Biochemist: Our antibody Fv is directed at the transcription elongation factor Spt4 from Thermoproteota.

Target: MGRRVKVPPFKACRRCKSLVPREATRCSVCGSTDLTEDWEGVVIILDPEKSLIAKKLEITRPGRYALKVR

Starting design: VH: QVQLQESGPGLVKPSQTLSLTCSFSGFSLTRKLMAVGWIRQPSGKGLEWLAHIDFDDEKFYNPSLKSRLTISKDTSKNQVSLKITSVTAADTAVYFCARVDLQSKYIDSWGQGTLVTVSS VL: DIQMTQSTSSLSASVGDRVTITCRASQSIDSDLNWYQQKPGKAVKLLIYWASRLRSGVPSRFSGSGSGTDYTLTISSLQQEDFATYFCQQMDNGLITFGQGTKLEIK

Computed backbone of the complex, before any changes:
């Protein structure tokens, strides 16, 4: 019983790490066209001013981000 | 803690090149998705964005003025400079340096501004 | 190119009044609309960002609302120190556009 479904619902921006819809051609946050499916991990930032992860990743805007982007 | 200070010539003759320098402290322009740039305001009029340069040396110019503008940075000196060629009286304004947050899409810090007058 | 329009260039009001300043974008900007206050001889201040978020240190009498193309800045009870010019601003693909400004004057 080893059915595997690989559906990457998002692309990640290489410039700002924002997760965007698969069909997007441009990052909705920073405007970059450098989007990749080669990303790993999700972090949701609700309040960047109180988030140690947001400060470490230099995120200043609430949103959904990739932890690692290649 | 963030400070931006404009330096300019005060008076420039028509047809010459206006040079402005912004010296800033309290941050480094090597931080991701930050930029430093220039906004001007003629007396009694609104704010007009001119240009900014980001951490990755990408340059953004007001399309209506782009042919006359050159922005550059010196990261080691924490300075950003703007040149405006072929000035006329219409370029008389207060020039502000500003820090731009490209991720949040707002200007989070402004300098006090420096007046530049274009006059014979 | 996205244009920002503040149709009112000047607005007169008294201390204690509720004041509303409007800003319209030529196309939708996803609530990425910011408001700035400019007083003579002072550095420009960011008041409101992303349509409705209050910048730290800004008095709670200031608020923002709107979405799509239509945005408002509201001062719930005008104070003497609120005499200023107010600008809206957006950024699209790294390009910044301001509204023309609304000067708030005391009657």
């Amino acid at each position: 019983m080893g059915r595997r479904v690989k559906v990457p619902p998002f692309k990640a921006c290489r410039r700002c790490k924002s997760l965007v819809p698969r069909e997007a051609t441009r990052c909705s946050v920073c405007g970059s066209t450098d989007l990749t499916e080669d990303w790993e991990g999700v972090v949701i930032i609700l309040d960047p001013e109180k988030s140690l992860i947001a400060k470490k990743l230099e995120i200043t805007r609430p949103g959904r981000y990739a932890l690692k982007v290649r | 803690q963030v400070q931006l200070q404009e330096s300019g010539p005060g008076l420039v003759k028509p047809s010459q090149t206006l040079s402005l320098t912004c010296s800033f402290s309290g941050f480094s322009l090597t931080r991701k998705l930050m930029a430093v740039g220039w906004i001007r305001q003629p007396s009694g009029k609104g704010l007009e964005w001119l240009a900014h340069i980001d951490f990755d040396d990408e340059k953004f110019y007001n399309p209506s003025l782009k042919s006359r503008l050159t922005i550059s940075k010196d990261t080691s000196k924490n300075q950003v400079s703007l040149k405006i060629t072929s000035v006329t009286a219409a370029d008389t304004a207060v020039y502000f340096c500003a820090r731009v947050d490209l991720q949040s899409k707002y200007i989070d810090s402004w300098g006090q501004g420096t007046l530049v007058t274009v006059s014979s | 190119d996205i244009q920002m329009t503040q149709s009112t260039s000047s607005l007169s009001a008294s201390v204690g009044d509720r004041v509303t300043i409007t800003c319209r974008a030529s196309q939708s900007i996803d609530s990425d609309l910011n408001w700035y206050q400019q007083k003579p001889g002072k550095a420009v201040k960011l008041l409101i960002y992303w349509a409705s978020r209050l910048r730290s240190g800004v008095p709670s009498r200031f608020s923002g609302s709107g979405s799509g193309t239509d945005y408002t800045l509201t001062i719930s009870s005008l104070q003497q120190e609120d005499f200023a010019t107010y600008f809206c601003q957006q950024m699209d693909n790294g390009l910044i556009t301001f509204g023309q400004g609304t000067k708030l004057e005391i009657k």

How does it sit?

Structural biologist: All structures and outcomes here are computed predictions, untested by experiment. Numbering runs sequentially along each chain. Heavy-chain CDR3 hydrogen-bonds to target Thr60 and the backbone of Ser28 and Val29, while heavy-chain Asp54 and Glu58 form salt bridges with target Arg15. Light-chain Asp32 and Trp50 engage target Arg61.

Biochemist: Should the mutant with heavy-chain Arg31Asn and Leu33Ile bind worse than the start?

Structural biologist: Yes, it is predicted to. In CDR1, Arg31 originally grazes target Glu58, and Leu33 rests against target Arg15 and Cys16. The mutant has no reliable pose, so the cause is unclear.

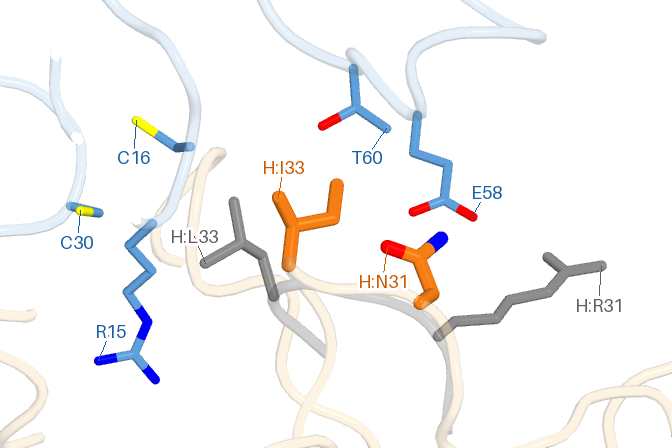
Heavy-chain Arg31Asn and Leu33Ile near target Arg15, Cys16 and Glu58, with old side chains gray, new ones orange and target residues blue. These views use one predicted model apiece and draw its polar contacts as dashes; the text follows the consensus of the predictions, so the two can differ.

Biochemist: Do heavy-chain Ser104Asp and Lys105Tyr tighten the hold?

Structural biologist: Seemingly not; the predicted grip loosens. Ser104 hydrogen-bonds to target Thr60, and Lys105 to the backbone of target Ser28 and Val29. The replacements may disrupt those bonds, but their placement is uncertain.

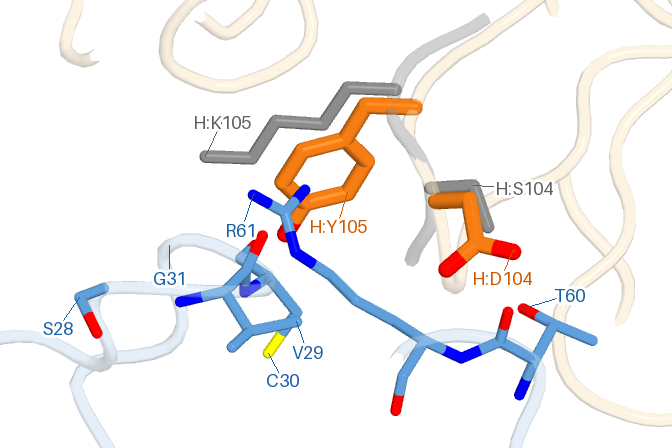
Heavy-chain Ser104Asp and Lys105Tyr, laid onto the earlier pose, near target Ser28, Val29 and Thr60.

Biochemist: Is binding tighter with heavy-chain Leu33Ile and Gln103Gly plus light-chain Trp50Phe?

Structural biologist: No, predicted binding is essentially unchanged, so we keep the start. Ile33 preserves leucine's packing, and Phe50, like tryptophan, lies against target Arg61 and Pro62. Gly103 gives up hydrogen bonds to target Thr60, perhaps offset by new contacts such as light-chain Tyr49 bonding to target Glu49.

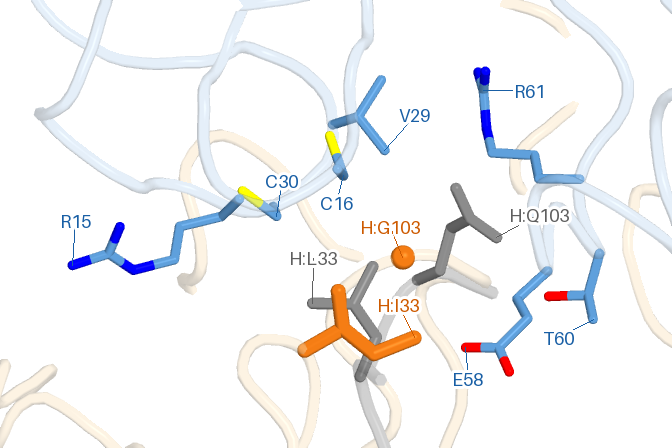
Heavy-chain Gln103Gly and Leu33Ile near target Arg15, Val29 and Thr60.

Biochemist: Should heavy-chain Gln103Ser with light-chain Asp32Glu and Asn93Thr weaken binding?

Structural biologist: Yes, that is the prediction. They shorten a hydrogen-bonding partner of target Thr60, lengthen the acid paired with target Arg61, and alter a residue skimming target Arg26. Without a dependable pose, I cannot apportion blame.

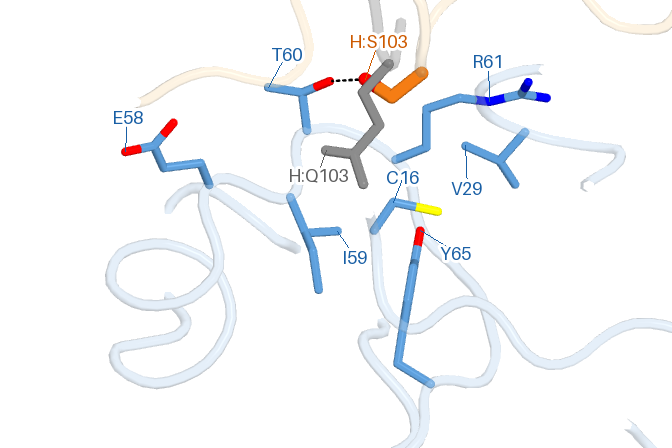
Heavy-chain Gln103Ser near target Val29, Thr60 and Arg61.

Biochemist: Does the mutant with heavy-chain Leu33Gly and Leu102Tyr hold on more tightly?

Structural biologist: Apparently not; its modelled hold is weaker. Glycine removes the side chain lying against target Arg15 and Cys16, while tyrosine adds bulk where Leu102 brushes target Arg15 and Val29. The new contacts are unresolved.

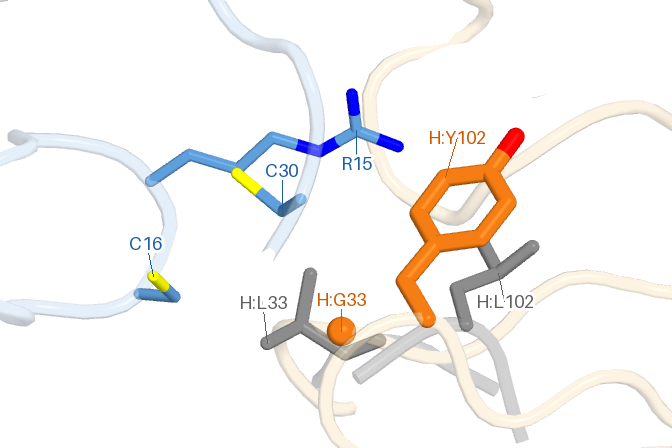
Heavy-chain Leu33Gly and Leu102Tyr near target Arg15, Cys16 and Cys30.

Biochemist: Do heavy-chain Arg31Lys and Phe55Tyr strengthen binding?

Structural biologist: No, computed binding is weaker. Arg31 hardly reaches target Glu58, and Phe55, in CDR2, has no lasting contact. The mutant cannot be placed confidently, and the contacts don't explain the loss.

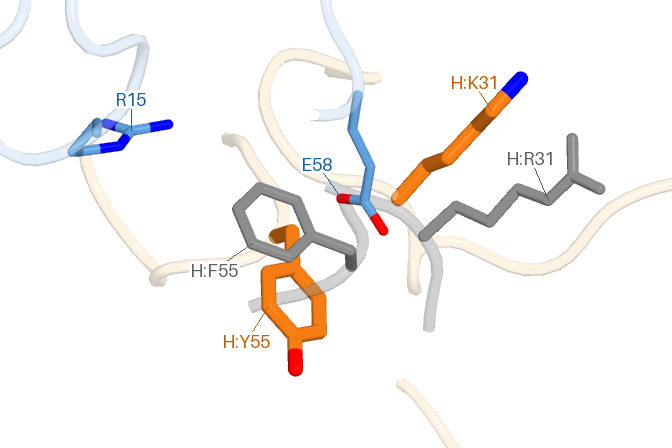
Heavy-chain Arg31Lys and Phe55Tyr near target Arg15 and Glu58.

Biochemist: Should heavy-chain Leu102Ile with light-chain Asn93Tyr bind worse?

Structural biologist: No, it is expected to bind better, and becomes the working design. Both CDR3 positions go from glancing contact to packing: Ile102 against target Cys30, Tyr93 against target Arg26 and Gly31. A closer fit plausibly helps, though either replacement could be responsible.

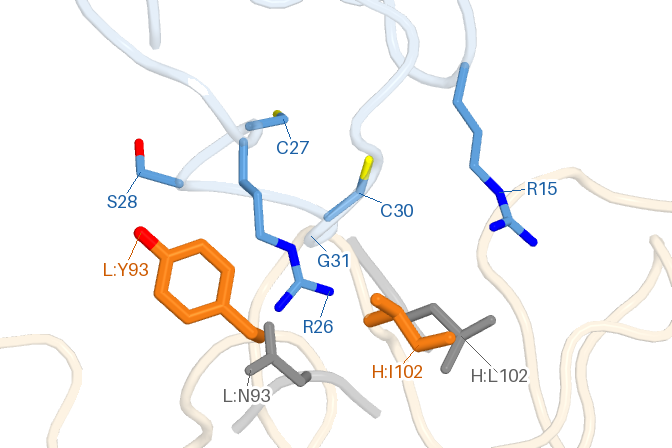
Heavy-chain Leu102Ile and light-chain Asn93Tyr near target Arg26, Cys30 and Gly31.

Biochemist: Does adding heavy-chain Leu33Ile and light-chain Tyr93Arg improve the grip?

Structural biologist: Seemingly not; the predicted grip loosens greatly, and no trustworthy pose emerges. Leu33 lies against target Arg15, Cys16 and Cys30, but isoleucine is tolerated there in one earlier combination. I therefore suspect trading the aromatic ring for a positive charge beside target Arg26.

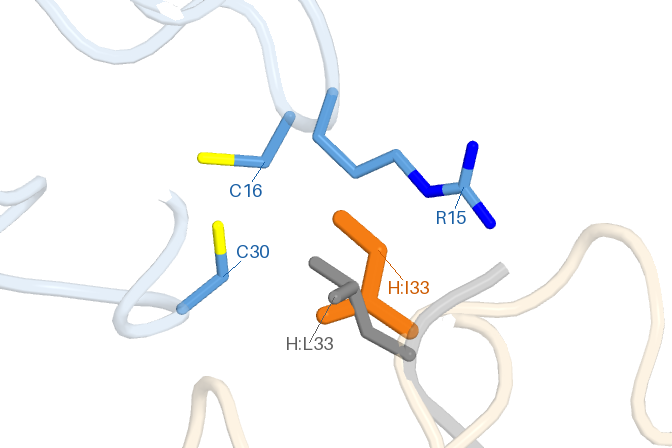
Heavy-chain Leu33Ile near target Arg15, Cys16 and Cys30.

Biochemist: With heavy-chain Asp54Ala and Ser104Ala plus light-chain Asp92Asn, is binding tighter than the working design's?

Structural biologist: Yes, it is predicted to be far tighter, and all three carry forward. Ala54 loses the salt bridge to target Arg15, Ala104 nestles against target Thr60 instead of hydrogen-bonding, and position 92 makes no stable contact either way. Light-chain Arg53 gains a salt bridge to target Glu49, and heavy-chain Lys105 packs against target Arg61. These gains may outweigh the lost bonds.

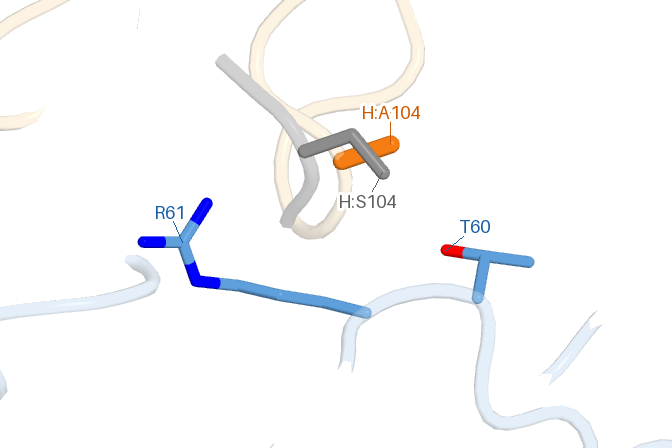
Heavy-chain Ser104Ala near target Thr60 and Arg61.

Biochemist: Should heavy-chain Gln103Asn and Lys105Met with light-chain Arg53Asn bind worse?

Structural biologist: Yes, far worse in the predictions. Asn103 still bonds to target Thr60 but loses glutamine's packing. Met105 keeps its packing but cannot donate lysine's hydrogen bond to the target Ser28 backbone. Neutral Asn53, in light-chain CDR2, forfeits salt bridges to target Asp47 and Glu49. Any of these could matter.

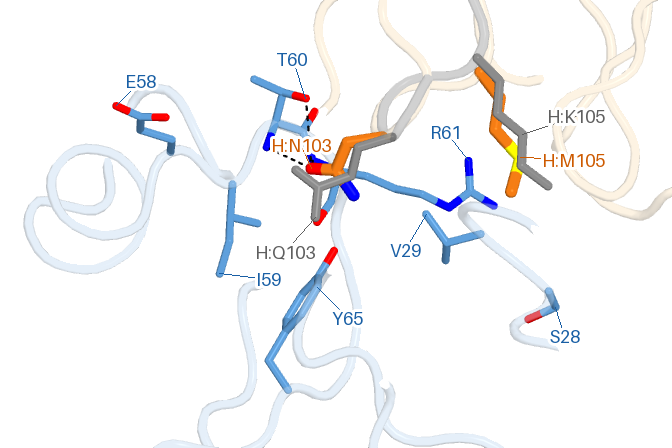
Heavy-chain Gln103Asn and Lys105Met near target Ser28, Thr60 and Arg61.

Biochemist: Do heavy-chain Arg31Glu and Asp56Ser give a firmer hold?

Structural biologist: It seems not; the computed hold is much weaker. Arg31's packing against target Glu58 disappears, as does Asp56's salt bridge to target Arg15. Poorer charge matching is a plausible cause.

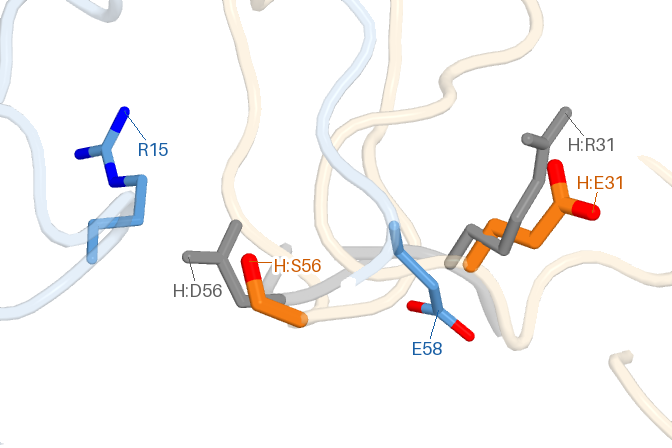
Heavy-chain Arg31Glu and Asp56Ser near target Arg15 and Glu58.

Biochemist: Is binding stronger with heavy-chain Phe60Tyr, Gln103Ser and Ala104Val?

Structural biologist: No, it is predicted to be far weaker. Tyr60 adds hydrogen bonds to target Arg15 and Cys30, and Val104 still meets target Thr60. But Ser103 loses glutamine's packing, heavy-chain Asp101 loses its bond to target Thr60, and heavy-chain Glu58 its salt bridge to target Arg15. The new bonds apparently cannot compensate.

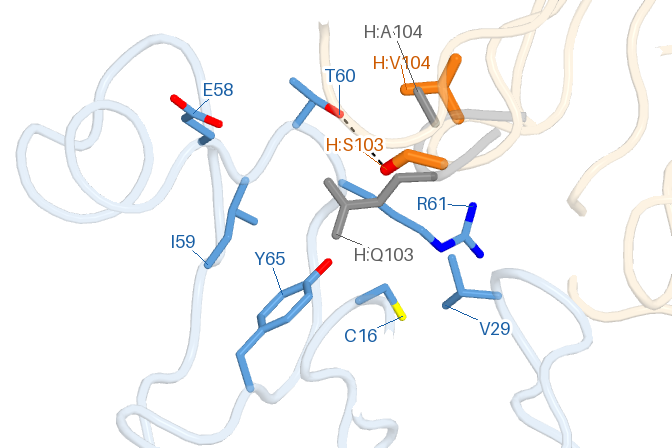
Heavy-chain Gln103Ser and Ala104Val near target Ile59, Thr60 and Arg61.

Biochemist: Should the reversions heavy-chain Ala104Ser and light-chain Tyr93Asn weaken binding?

Structural biologist: Yes, the expected loss is large. Ser104 regains a hydrogen bond to target Thr60, but Asn93 only skims target Arg26, and light-chain Arg53 loses its bridge to target Asp47. This supports alanine and tyrosine together, without separating them.

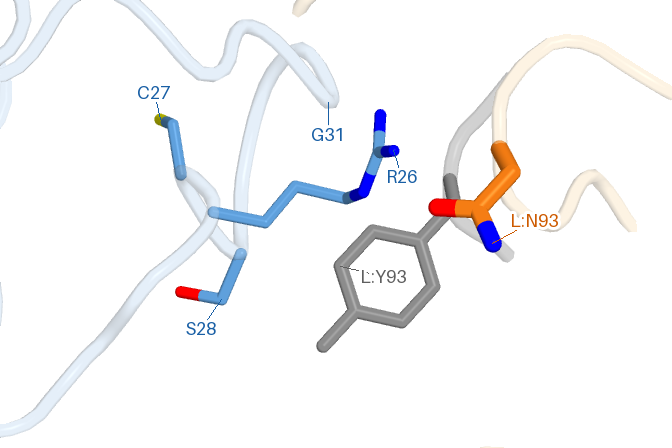
Light-chain Tyr93Asn near target Arg26, Cys27, Ser28 and Gly31.

Biochemist: Does the mutant with heavy-chain Phe55Tyr and Ile102Asp hold on more tightly?

Structural biologist: Seemingly yes, as modelled, so it becomes the working design. Position 55 still lacks a persistent contact. Asp102 exchanges packing against target Cys30 for a salt bridge with target Arg15, which heavy-chain Glu58 relinquishes. Heavy-chain Lys32 also gains hydrogen bonds to the backbone of target Arg14 and Arg15. The new charge pairing probably helps.

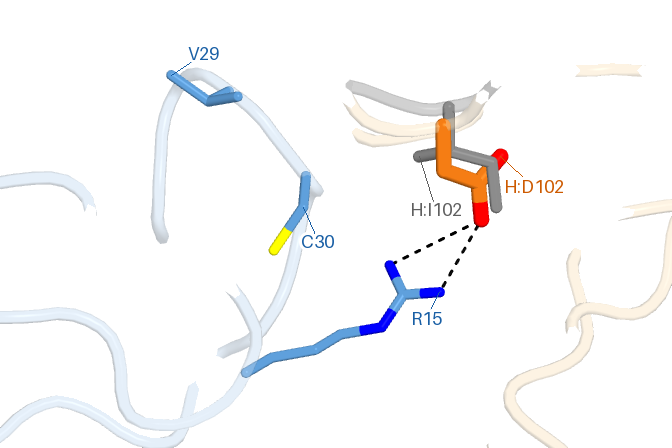
Heavy-chain Ile102Asp near target Arg15, Val29 and Cys30.

Biochemist: Do heavy-chain Arg31Thr, Asp102Leu and Ala104Arg tighten binding?

Structural biologist: No, predicted binding is weaker. Arg104 still lies against target Thr60, but Thr31 leaves target Glu58, and Leu102 trades the bridge with target Arg15 for contact with Cys30. Heavy-chain Lys32's bonds to the target backbone also vanish, leaving several possible causes.

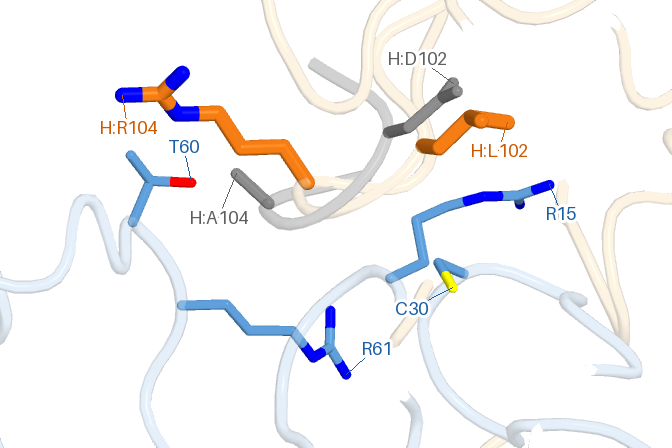
Heavy-chain Asp102Leu and Ala104Arg near target Arg15, Cys30 and Thr60.

Biochemist: Should heavy-chain Ala54Asp with Asp102Leu bind worse than the working design?

Structural biologist: Yes, it is computed to. Target Arg15 pairs with heavy-chain Asp54 and Glu58 again, but loses heavy-chain Asp102 and Lys32. Where the acid sits seems to matter.

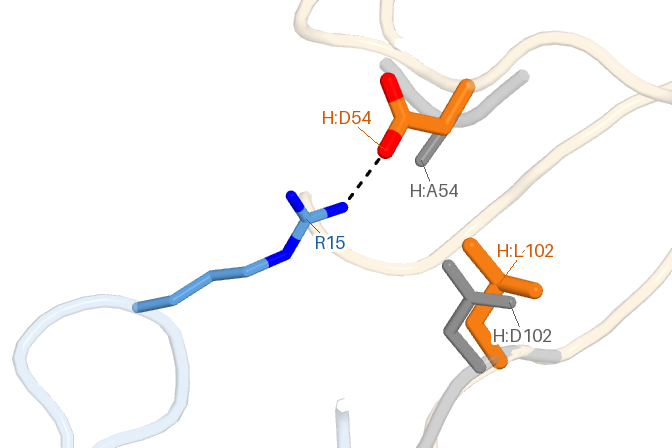
Heavy-chain Ala54Asp and Asp102Leu near target Arg15.

Biochemist: Do heavy-chain Asp101Phe and light-chain Asp32Ser strengthen the grip?

Structural biologist: Apparently not; the predicted grip is far looser. Asp101's hydrogen bond to target Thr60 and Asp32's salt bridge to target Arg61 both disappear, and the antibody shifts. One or both acids may anchor the pose.

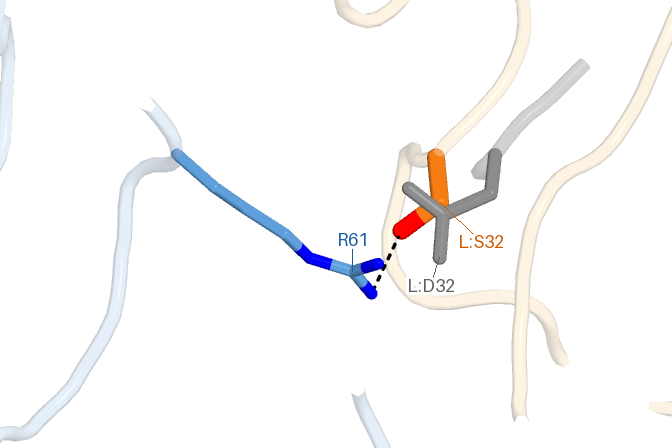
Light-chain Asp32Ser near target Arg61.

Biochemist: Which design is best overall?

Structural biologist: The one with heavy-chain Asp54Ala, Phe55Tyr, Leu102Asp and Ser104Ala, plus light-chain Asp92Asn and Asn93Tyr. It has a confidently modelled interface and is predicted to bind far better than the start.

Final design: VH: QVQLQESGPGLVKPSQTLSLTCSFSGFSLTRKLMAVGWIRQPSGKGLEWLAHIAYDDEKFYNPSLKSRLTISKDTSKNQVSLKITSVTAADTAVYFCARVDDQAKYIDSWGQGTLVTVSS VL: DIQMTQSTSSLSASVGDRVTITCRASQSIDSDLNWYQQKPGKAVKLLIYWASRLRSGVPSRFSGSGSGTDYTLTISSLQQEDFATYFCQQMNYGLITFGQGTKLEIK

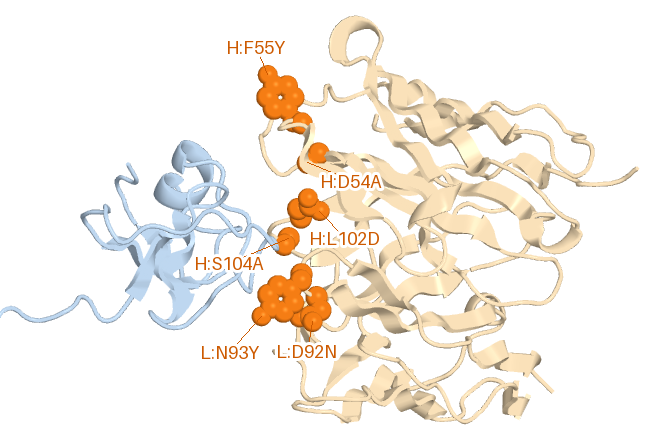
The final complex, with the target pale blue, the binder pale orange and side chains that differ from the start as orange spheres.

Biochemist: What does this target want from a binder?

Structural biologist: The replacements come in groups, so individual roles are inferred. The predictions favor well-placed opposite charges: heavy-chain Asp102 and Asp56 at target Arg15, heavy-chain Arg31 near target Glu58, light-chain Asp32 at target Arg61, and light-chain Arg53 at target Asp47 and Glu49.

Around target Thr60, they favor hydrogen bonds from heavy-chain Asp101 and Gln103 beside a small, nonpolar Ala104, although glycine at 103 is tolerated in one combination. Heavy-chain Lys32 and Lys105 supply bonds to the target backbone. For packing, they favor an aliphatic residue at heavy-chain 33 against target Cys16, and aromatic rings at light-chain 50 and 93 against target Pro62 and Arg26, respectively.

They disfavor combinations that remove those charge pairs, enlarge heavy-chain Ala104 or replace light-chain Tyr93, even when new hydrogen bonds appear.